Target, a phosphoserine phosphatase from flowering plants (Mesangiospermae): MTGTVPFEEALAARLSLIKPSMSQVEECLEKRPPRISPGMPDLIKKLKGNNVDVFLVSGGFRQMIKPVAFELGIPPENIIANQLLFGTSGEYAGFDPAEPTSRSGGKAQAVQQIRQEHGYNTVIMIGDGATDLEARQPGGAELFICYAGVQMREAVAAKADWVVFDFQDLIAELP

Starting binder, a 71-residue minibinder: QFDRSFEDEDGSVRLDPEKGRLYAKPKKPETKIAVIISLIGLPKDDNLDPNDKLDQLYDLFYALLNDEPIQ

Backbone model:
């Protein structure tokens, strides 16, 4: 049956058509930089002040996530993301298949790995999509908080432990 | 009507079922709490040229960050 392609196959196909060089990735992101949801810097500052570790887990490429993580004060070791590969001249050389988020179910797997590797007693997932909800599972996150301030996916929000439209409401509930 | 702070002995986060609240406070140095965030996004750009390589790349980045299907 045609019509359904595994995530990693679809990703590889799209990248093989584009073959983005290192400089093209940089140019793309310079023109249209990633955005941080309103209140996220304040939330992260509040969490870190409460001795809570913060991780970014994304299906996006590390090249786009790292500058945002730096701005948010999140160290590189706390980023799980897809990874573009380049040859010695900066030409496209694929993506790293060992990264969990290069595969379907990769966010949920990454959250389980973070928990196990660091020995966290409690893990909370904050996101807006079905792949984020999947991270709430045994050995993963205990709680899923759906952020609906930019986009509300009703089926996802209905299954969340909390739906938050403004991070300031979440911040107000922290000590 | 009582506002109960949910701290267990190891500082685990608890959800208050009556209030739907998150409460996070580690009590012990070896007890750890993590928050995982996936909310880095790109704005939608409805004016992308499908024949332009940089616009194709942006569209892919947008799909990946916004949990959209890769077409």
């Amino acid at each position: 049956m045609t019509g359904t392609v595994p995530f990693e196959e679809a990703l590889a196909a799209r990248l093989s058509l584009i073959k983005p060089s290192m400089s093209q990735v940089e140019e793309c992101l310079e023109k249209r930089p990633p955005r941080i949801s309103p209140g996220m810097p304040d939330l992260i500052k509040k969490l870190k002040g409460n001795n809570v570790d913060v991780f970014l887990v994304s299906g996006g490429f590390r090249q786009m996530i790292k500058p945002v993580a730096f701005e948010l004060g999140i160290p590189p070791e706390n980023i799980i993301a897809n990874q573009l590969l380049f040859g010695t001249s900066g030409e496209y050389a694929g993506f790293d298949p060992a990264e969990p988020t290069s595969r379907s179910g990769g966010k949920a797997q990454a959250v389980q790995q973070i928990r196990q590797e660091h020995g966290y007693n409690t893990v909370i997932m904050i996101g807006d999509g079905a792949t984020d909800l999947e991270a709430r599972q045994p050995g993963g996150a205990e709680l899923f908080i759906c952020y609906a301030g930019v986009q509300m996916r009703e089926a996802v929000a209905a299954k969340a432990d909390w739906v938050v439209f403004d991070f300031q409401d979440l911040i107000a509930e922290l000590p | 009507q009582f506002d109960r702070s949910f701290e267990d002995e190891d500082g685990s986060v608890r959800l208050d079922p009556e209030k739907g609240r998150l409460y996070a406070k580690p009590k012990k140095p070896e007890t750890k709490i993590a928050v995982i965030i996936s909310l880095i996004g790109l704005p939608k750009d409805d004016n992308l040229d499908p024949n332009d390589k940089l616009d194709q790349l942006y569209d892919l980045f947008y799909a990946l960050l916004n949990d959209e299907p890769i077409q």

The site is broad. Binder residues 32–37 form a strand that pairs with two target strands, around F55 and I124. The following loop passes the target's acidic D128 and D132, the binder's helix lies against target helices bearing L11, I18 and C28, and its first two strands approach target W162.

All structures here are computed, and every statement about binding comes from evaluating those models rather than from measurement. Each step alters the running best, which is initially the starting binder.

## Step 1: L15F

Binder L15, in the first strand, packs on target L143 and W162. What does an aromatic ring do here?

Prediction: The change is neutral. F15 keeps W162 and exchanges L143 for D161, which may amount to an even trade. The running best stays.

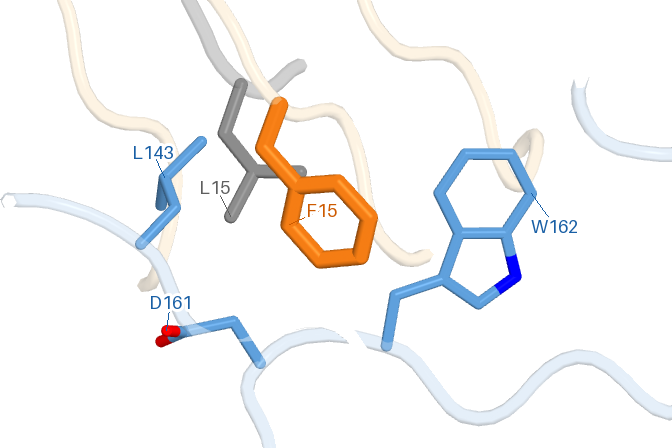
L15F beside target L143, D161 and W162, with the old side chain gray, the new one orange and target residues blue. Dashes in these pictures mark polar contacts in a single prediction; the text goes by what most predictions agree on, which may be fewer bonds.

## Step 2: G20L and K25E

Binder G20, in the second strand, has no steady target contact, and loop residue K25 only grazes target P175. How does added bulk fare alongside a charge reversal?

Prediction: Binding is computed to be about the same. L20 reaches target W162, while E25 finds no lasting partner. Neither change is kept.

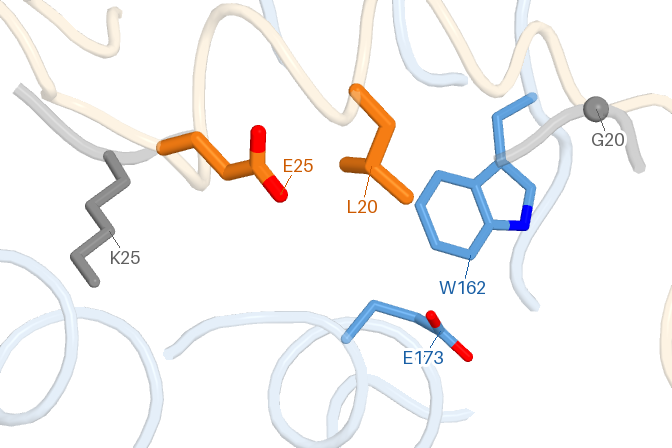
G20L and K25E near target W162 and E173, with the old binder laid onto the new pose.

## Step 3: D10S

Binder D10 sits in a loop with no consistent hold on the target. Does removing its charge matter?

Prediction: The change is neutral and is dropped. S10 has no steady contact either, so the position probably contributes little to the interface.

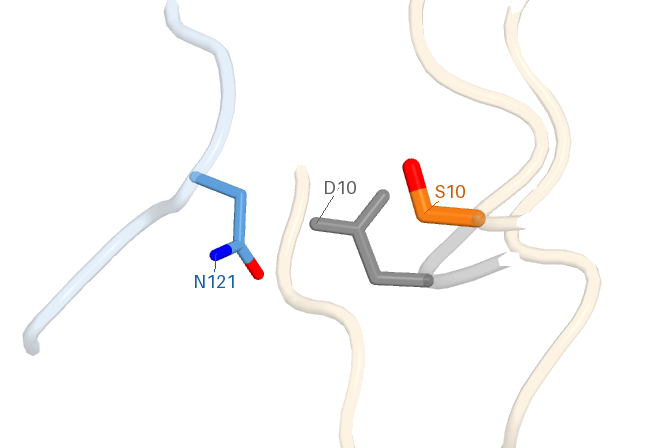
D10S with target N121.

## Step 4: K32E and Q56R

Binder K32, in the third strand, packs on target Y120 and hydrogen-bonds with N121. Helix residue Q56 touches target I18 and shares a backbone hydrogen bond with R14. What follows when both change charge?

Prediction: Predicted binding hardly moves. E32 leaves Y120 but bonds with target N121 and T122, while R56 keeps I18 and loses R14. The strand pairing may survive because it runs through the backbone. The pair is set aside.

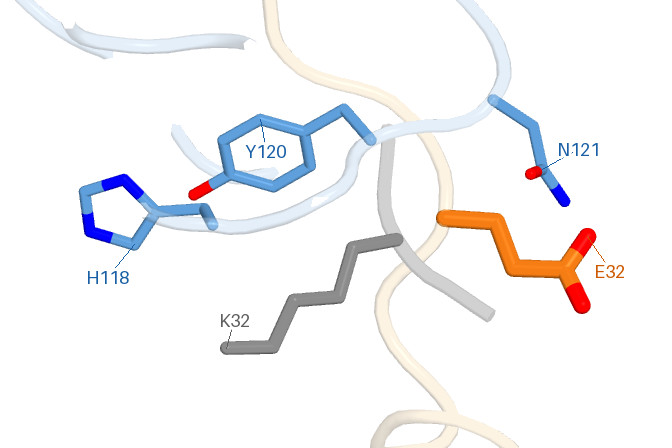
K32E with target H118, Y120 and N121.

## Step 5: L65I

Binder L65, late in the helix, rests on target G60 and M64. Does moving the side chain's branch point make a difference?

Prediction: By the model, the design is about as likely to bind. I65 touches the same residues, suggesting that either hydrophobic shape fits. Leucine stays.

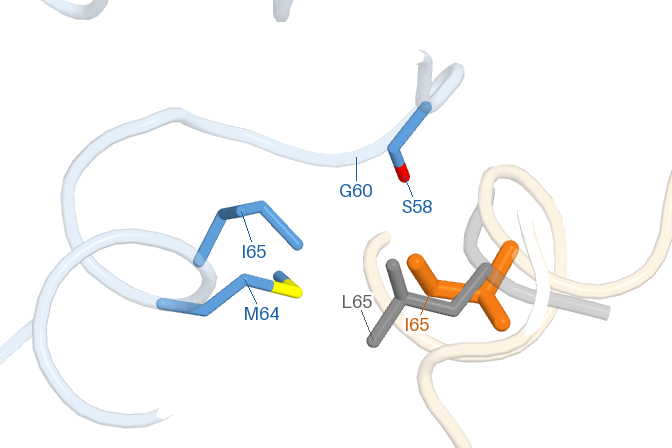
L65I among target S58, G60, M64 and I65.

## Step 6: G20L

Binder G20 has no side chain to offer the target. What does leucine do when introduced alone?

Prediction: The effect is neutral, and glycine remains. L20 again packs on target W162, so a new hydrophobic contact does not by itself guarantee stronger predicted binding.

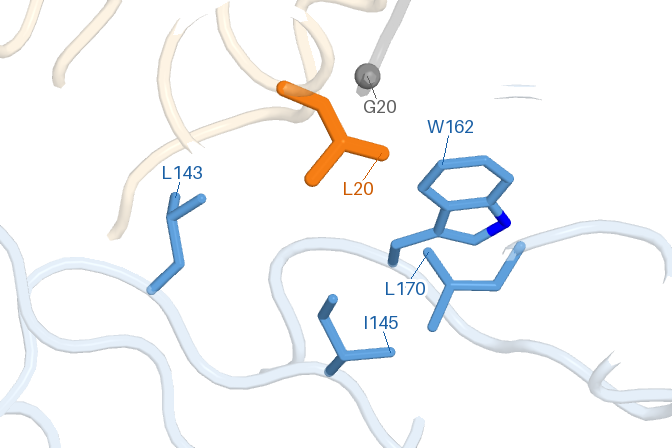
G20L near target L143, I145, W162 and L170, with the old binder laid onto the new pose.

## Step 7: V13A

Binder V13, in the first strand, just brushes target L143. What happens when it shrinks?

Prediction: Computed binding is essentially unchanged. A13 has no steady contact, but valine apparently had little to lose. The running best stands.

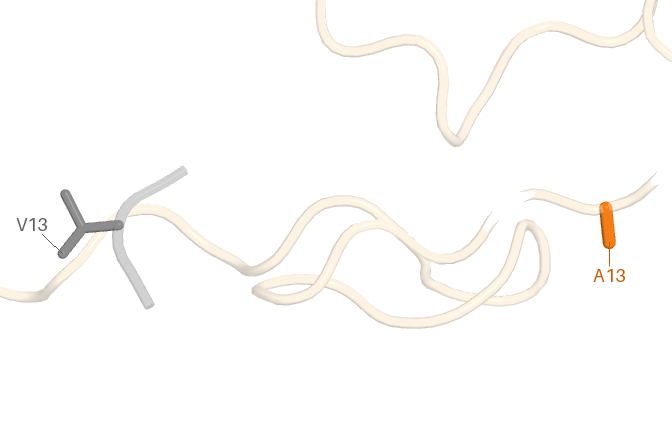
V13A, with the old binder laid onto the new pose and no target residue close enough to draw.

## Step 8: A24Q

Binder A24, in the second strand, lies at the fringe of target N50, V52, L174 and P175. How does a longer, polar side chain do?

Prediction: The change is neutral and is not kept. Q24 settles against none of them, perhaps because an amide has little to gain from mostly nonpolar neighbors.

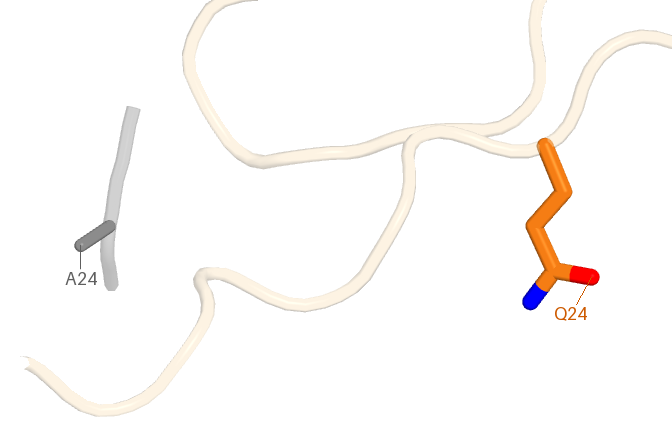
A24Q, with the old binder laid onto the new pose and no target residue near enough to show.

## Step 9: L39K

Binder loop residue L39 packs on target M40, I126, G127, D128, Y147 and F167. What does a positive charge bring to this mixed patch?

Prediction: Modelled binding stays about level. K39 forms a salt bridge with target D128 and touches Y147 and V150, but gives up M40, I126, G127 and F167. The charge pair plausibly offsets the lost packing. Leucine is retained.

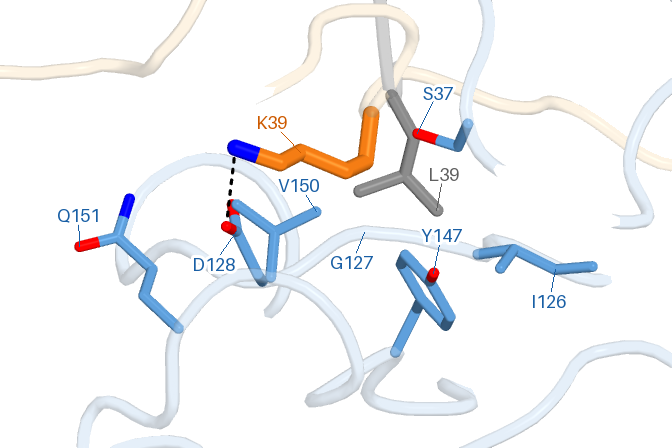
L39K with target I126, D128, Y147 and V150.

## Step 10: K25R and L64M

Binder K25 makes only glancing contact with target P175, while helix residue L64 packs on target F7, L11 and F61. Do these conservative changes shift the outcome?

Prediction: Together they are neutral, and neither is carried forward. R25 hydrogen-bonds to target N50 and packs on P175, and M64 adds G59 to leucine's partners. The contacts do not explain why these additions bring no predicted gain.

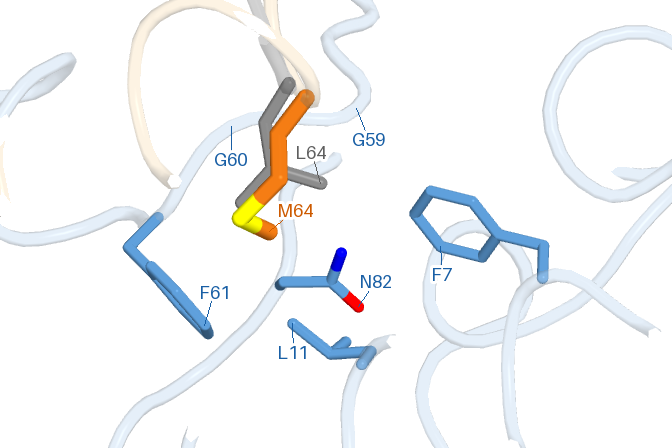
L64M with target F7, L11, G59 and F61.

## Step 11: G41R

Binder G41, in the loop after the third strand, makes a backbone hydrogen bond with target R35. What happens when it acquires a long, charged side chain?

Prediction: The change is predicted to strengthen binding, and this design becomes the running best. R41 keeps the backbone bond, forms a salt bridge with target D128 and packs on Q151. Unlike L39K, it reaches D128 without sacrificing a hydrophobic side chain, which may explain the difference.

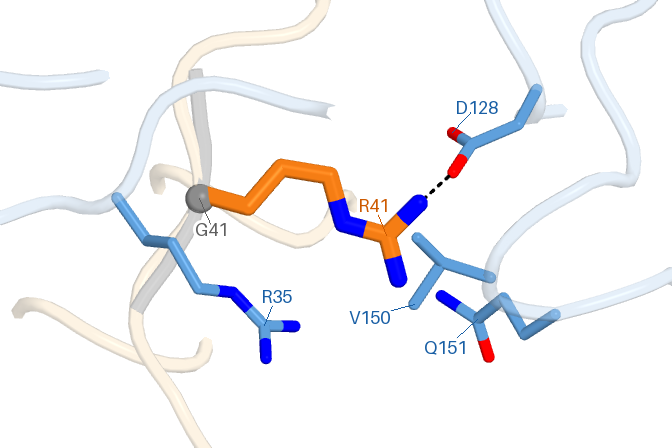
G41R with target R35, D128, V150 and Q151.

## Step 12: I37D

Binder I37, in the third strand, packs on target M40, I44, V54, L56 and I126, and its backbone pairs with F55 and V57. How does aspartate fare here?

Prediction: Predicted binding is weaker, so isoleucine stays. D37 only skims M40, V57 and I126, and both the packing and its backbone pairing are lost. A short, charged side chain probably cannot fill this hydrophobic pocket and is costly to shield from water.

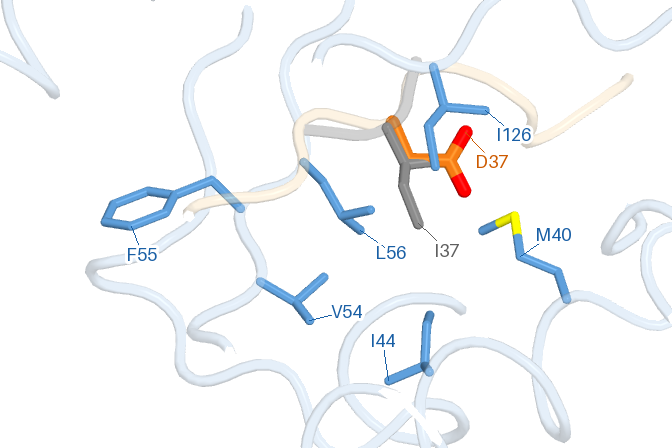
I37D among target M40, I44, V54, L56 and I126.

## Step 13: R21H and A24I

In the running best, neither R21 nor A24 of the binder's second strand holds a steady target contact. What do histidine and isoleucine make of these positions?

Prediction: The pair is computed to be favorable and joins G41R in the new running best. H21 scarcely meets target E173, whereas I24 packs on L47, V52, I124 and L174 and shares a backbone hydrogen bond with N50. Elsewhere, binder R4 gains a salt bridge with target D161. Hydrophobic packing at 24 is a plausible contributor, given glutamine's neutral result, but neither change is tested alone.

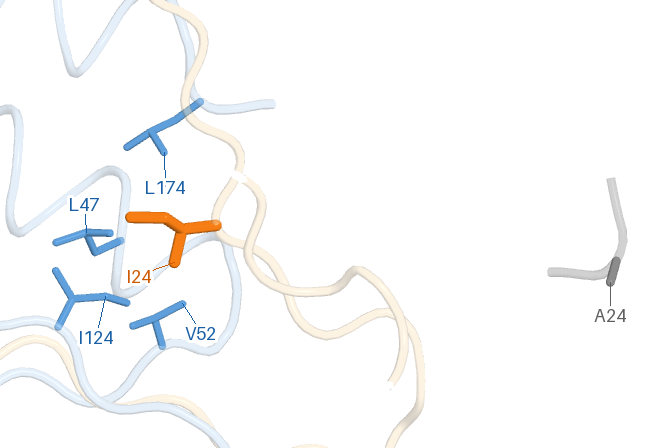
A24I with target L47, V52, I124 and L174, with the old binder laid onto the new pose.

## Step 14: S38F

Binder S38, just past the third strand, pairs its backbone with target I126 and hydrogen-bonds to D132. What does a large nonpolar ring do in its place?

Prediction: The change is neutral. F38 loses both bonds but packs on target V57, S58 and I65, so nonpolar contact may compensate for polar contact. Serine stays.

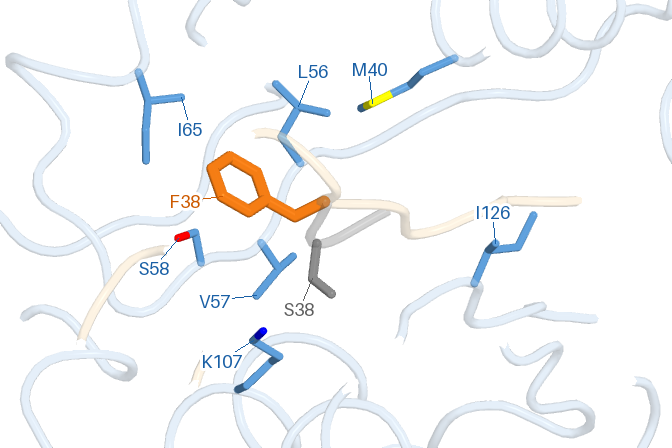
S38F with target V57, S58, I65 and I126.

## Step 15: I36V

Binder I36, in the third strand, packs on target F55, V57, V111, I114, V123 and M125. Does a side chain shorter by one carbon matter?

Prediction: The model finds binding about equally likely. V36 retains V57, V111, M125 and the backbone pairing with target I124 and I126. That may suffice, since valine is still hydrophobic and well suited to strands. The change is dropped.

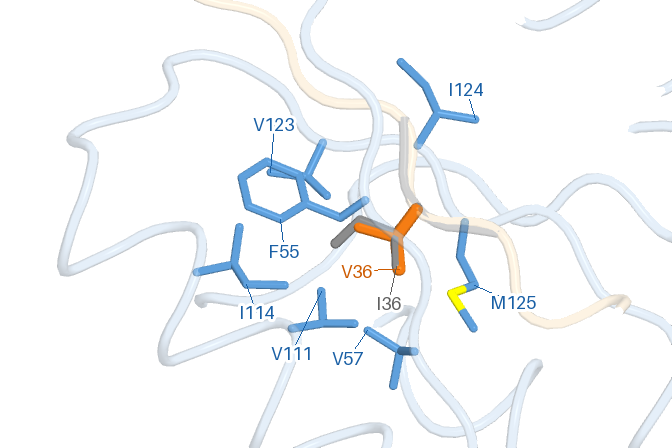
I36V among target F55, V57, V111, I114, V123 and M125.

## Step 16: L54Y

Binder helix residue L54 lies against target Q24 and E27. How does tyrosine suit these polar neighbors?

Prediction: Computed binding is much the same, and leucine remains. Y54 keeps both contacts and hydrogen-bonds to E27, a bond that may be worth little if water can satisfy the same groups.

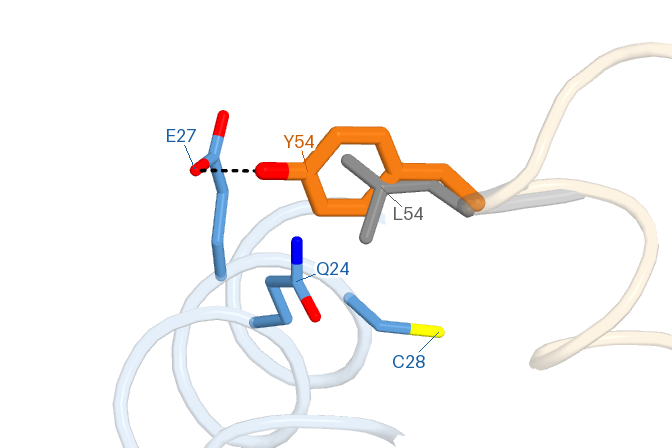
L54Y with target Q24, E27 and C28.

## Step 17: F2N and N66H

Binder F2, near the N-terminus, lightly touches target A160 and D161. Helix residue N66 shares a backbone hydrogen bond with target R153. What comes of replacing both?

Prediction: The pair is neutral and is not kept. N2 has no steady contact and H66 preserves the bond to R153, suggesting that neither original side chain is essential.

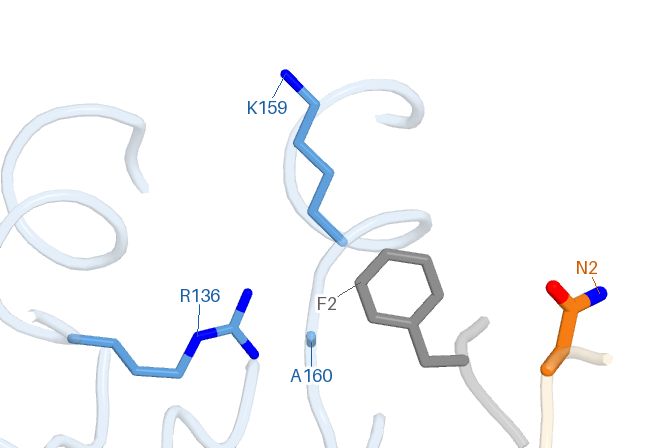
F2N with target R136, K159 and A160.

## The overall best

The best design carries G41R, R21H and A24I. Its predicted binding is far stronger than the starting binder's, and its interface is modelled with confidence.

Final binder: QFDRSFEDEDGSVRLDPEKGHLYIKPKKPETKIAVIISLIRLPKDDNLDPNDKLDQLYDLFYALLNDEPIQ

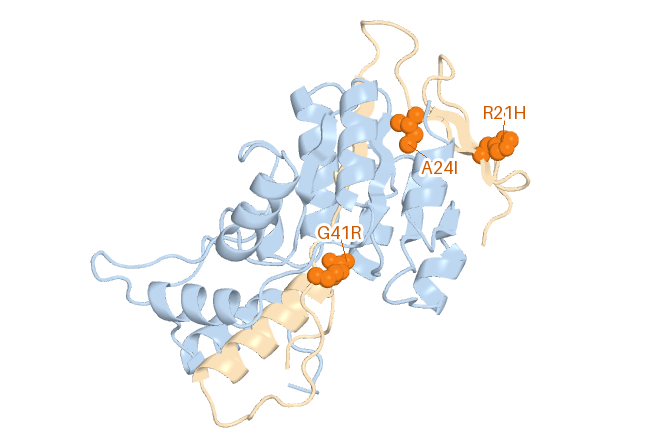
The whole final complex, with the target pale blue, the binder pale orange and side chains that differ from the start as orange spheres.

## What this target wants

The predictions favor a hydrophobic strand at binder positions 33–37, paired by its backbone with the target strands around F55 and I124. Position 37 appears to need a nonpolar side chain against target I44, V54, L56 and I126, while 36 accepts isoleucine or valine.

Beyond that strand, the models favor arginine at binder position 41, which in the final complex reaches both D128 and D132 of the target. They also favor isoleucine at 24, against target L47, V52, I124 and L174, though only as tested alongside H21.

On the binder's helix, L57, L60, F61, L64 and L65 cover a largely nonpolar target surface that includes L11, I18, V25 and M64. Only 64 and 65 are varied, and both tolerate a similar hydrophobic residue.

The clearest thing to avoid is aspartate at 37, and by inference other charges in that pocket. Exchanging one kind of contact for another, as at 38 and 39, or adding one at 20 or 54, leaves predicted binding about where it was.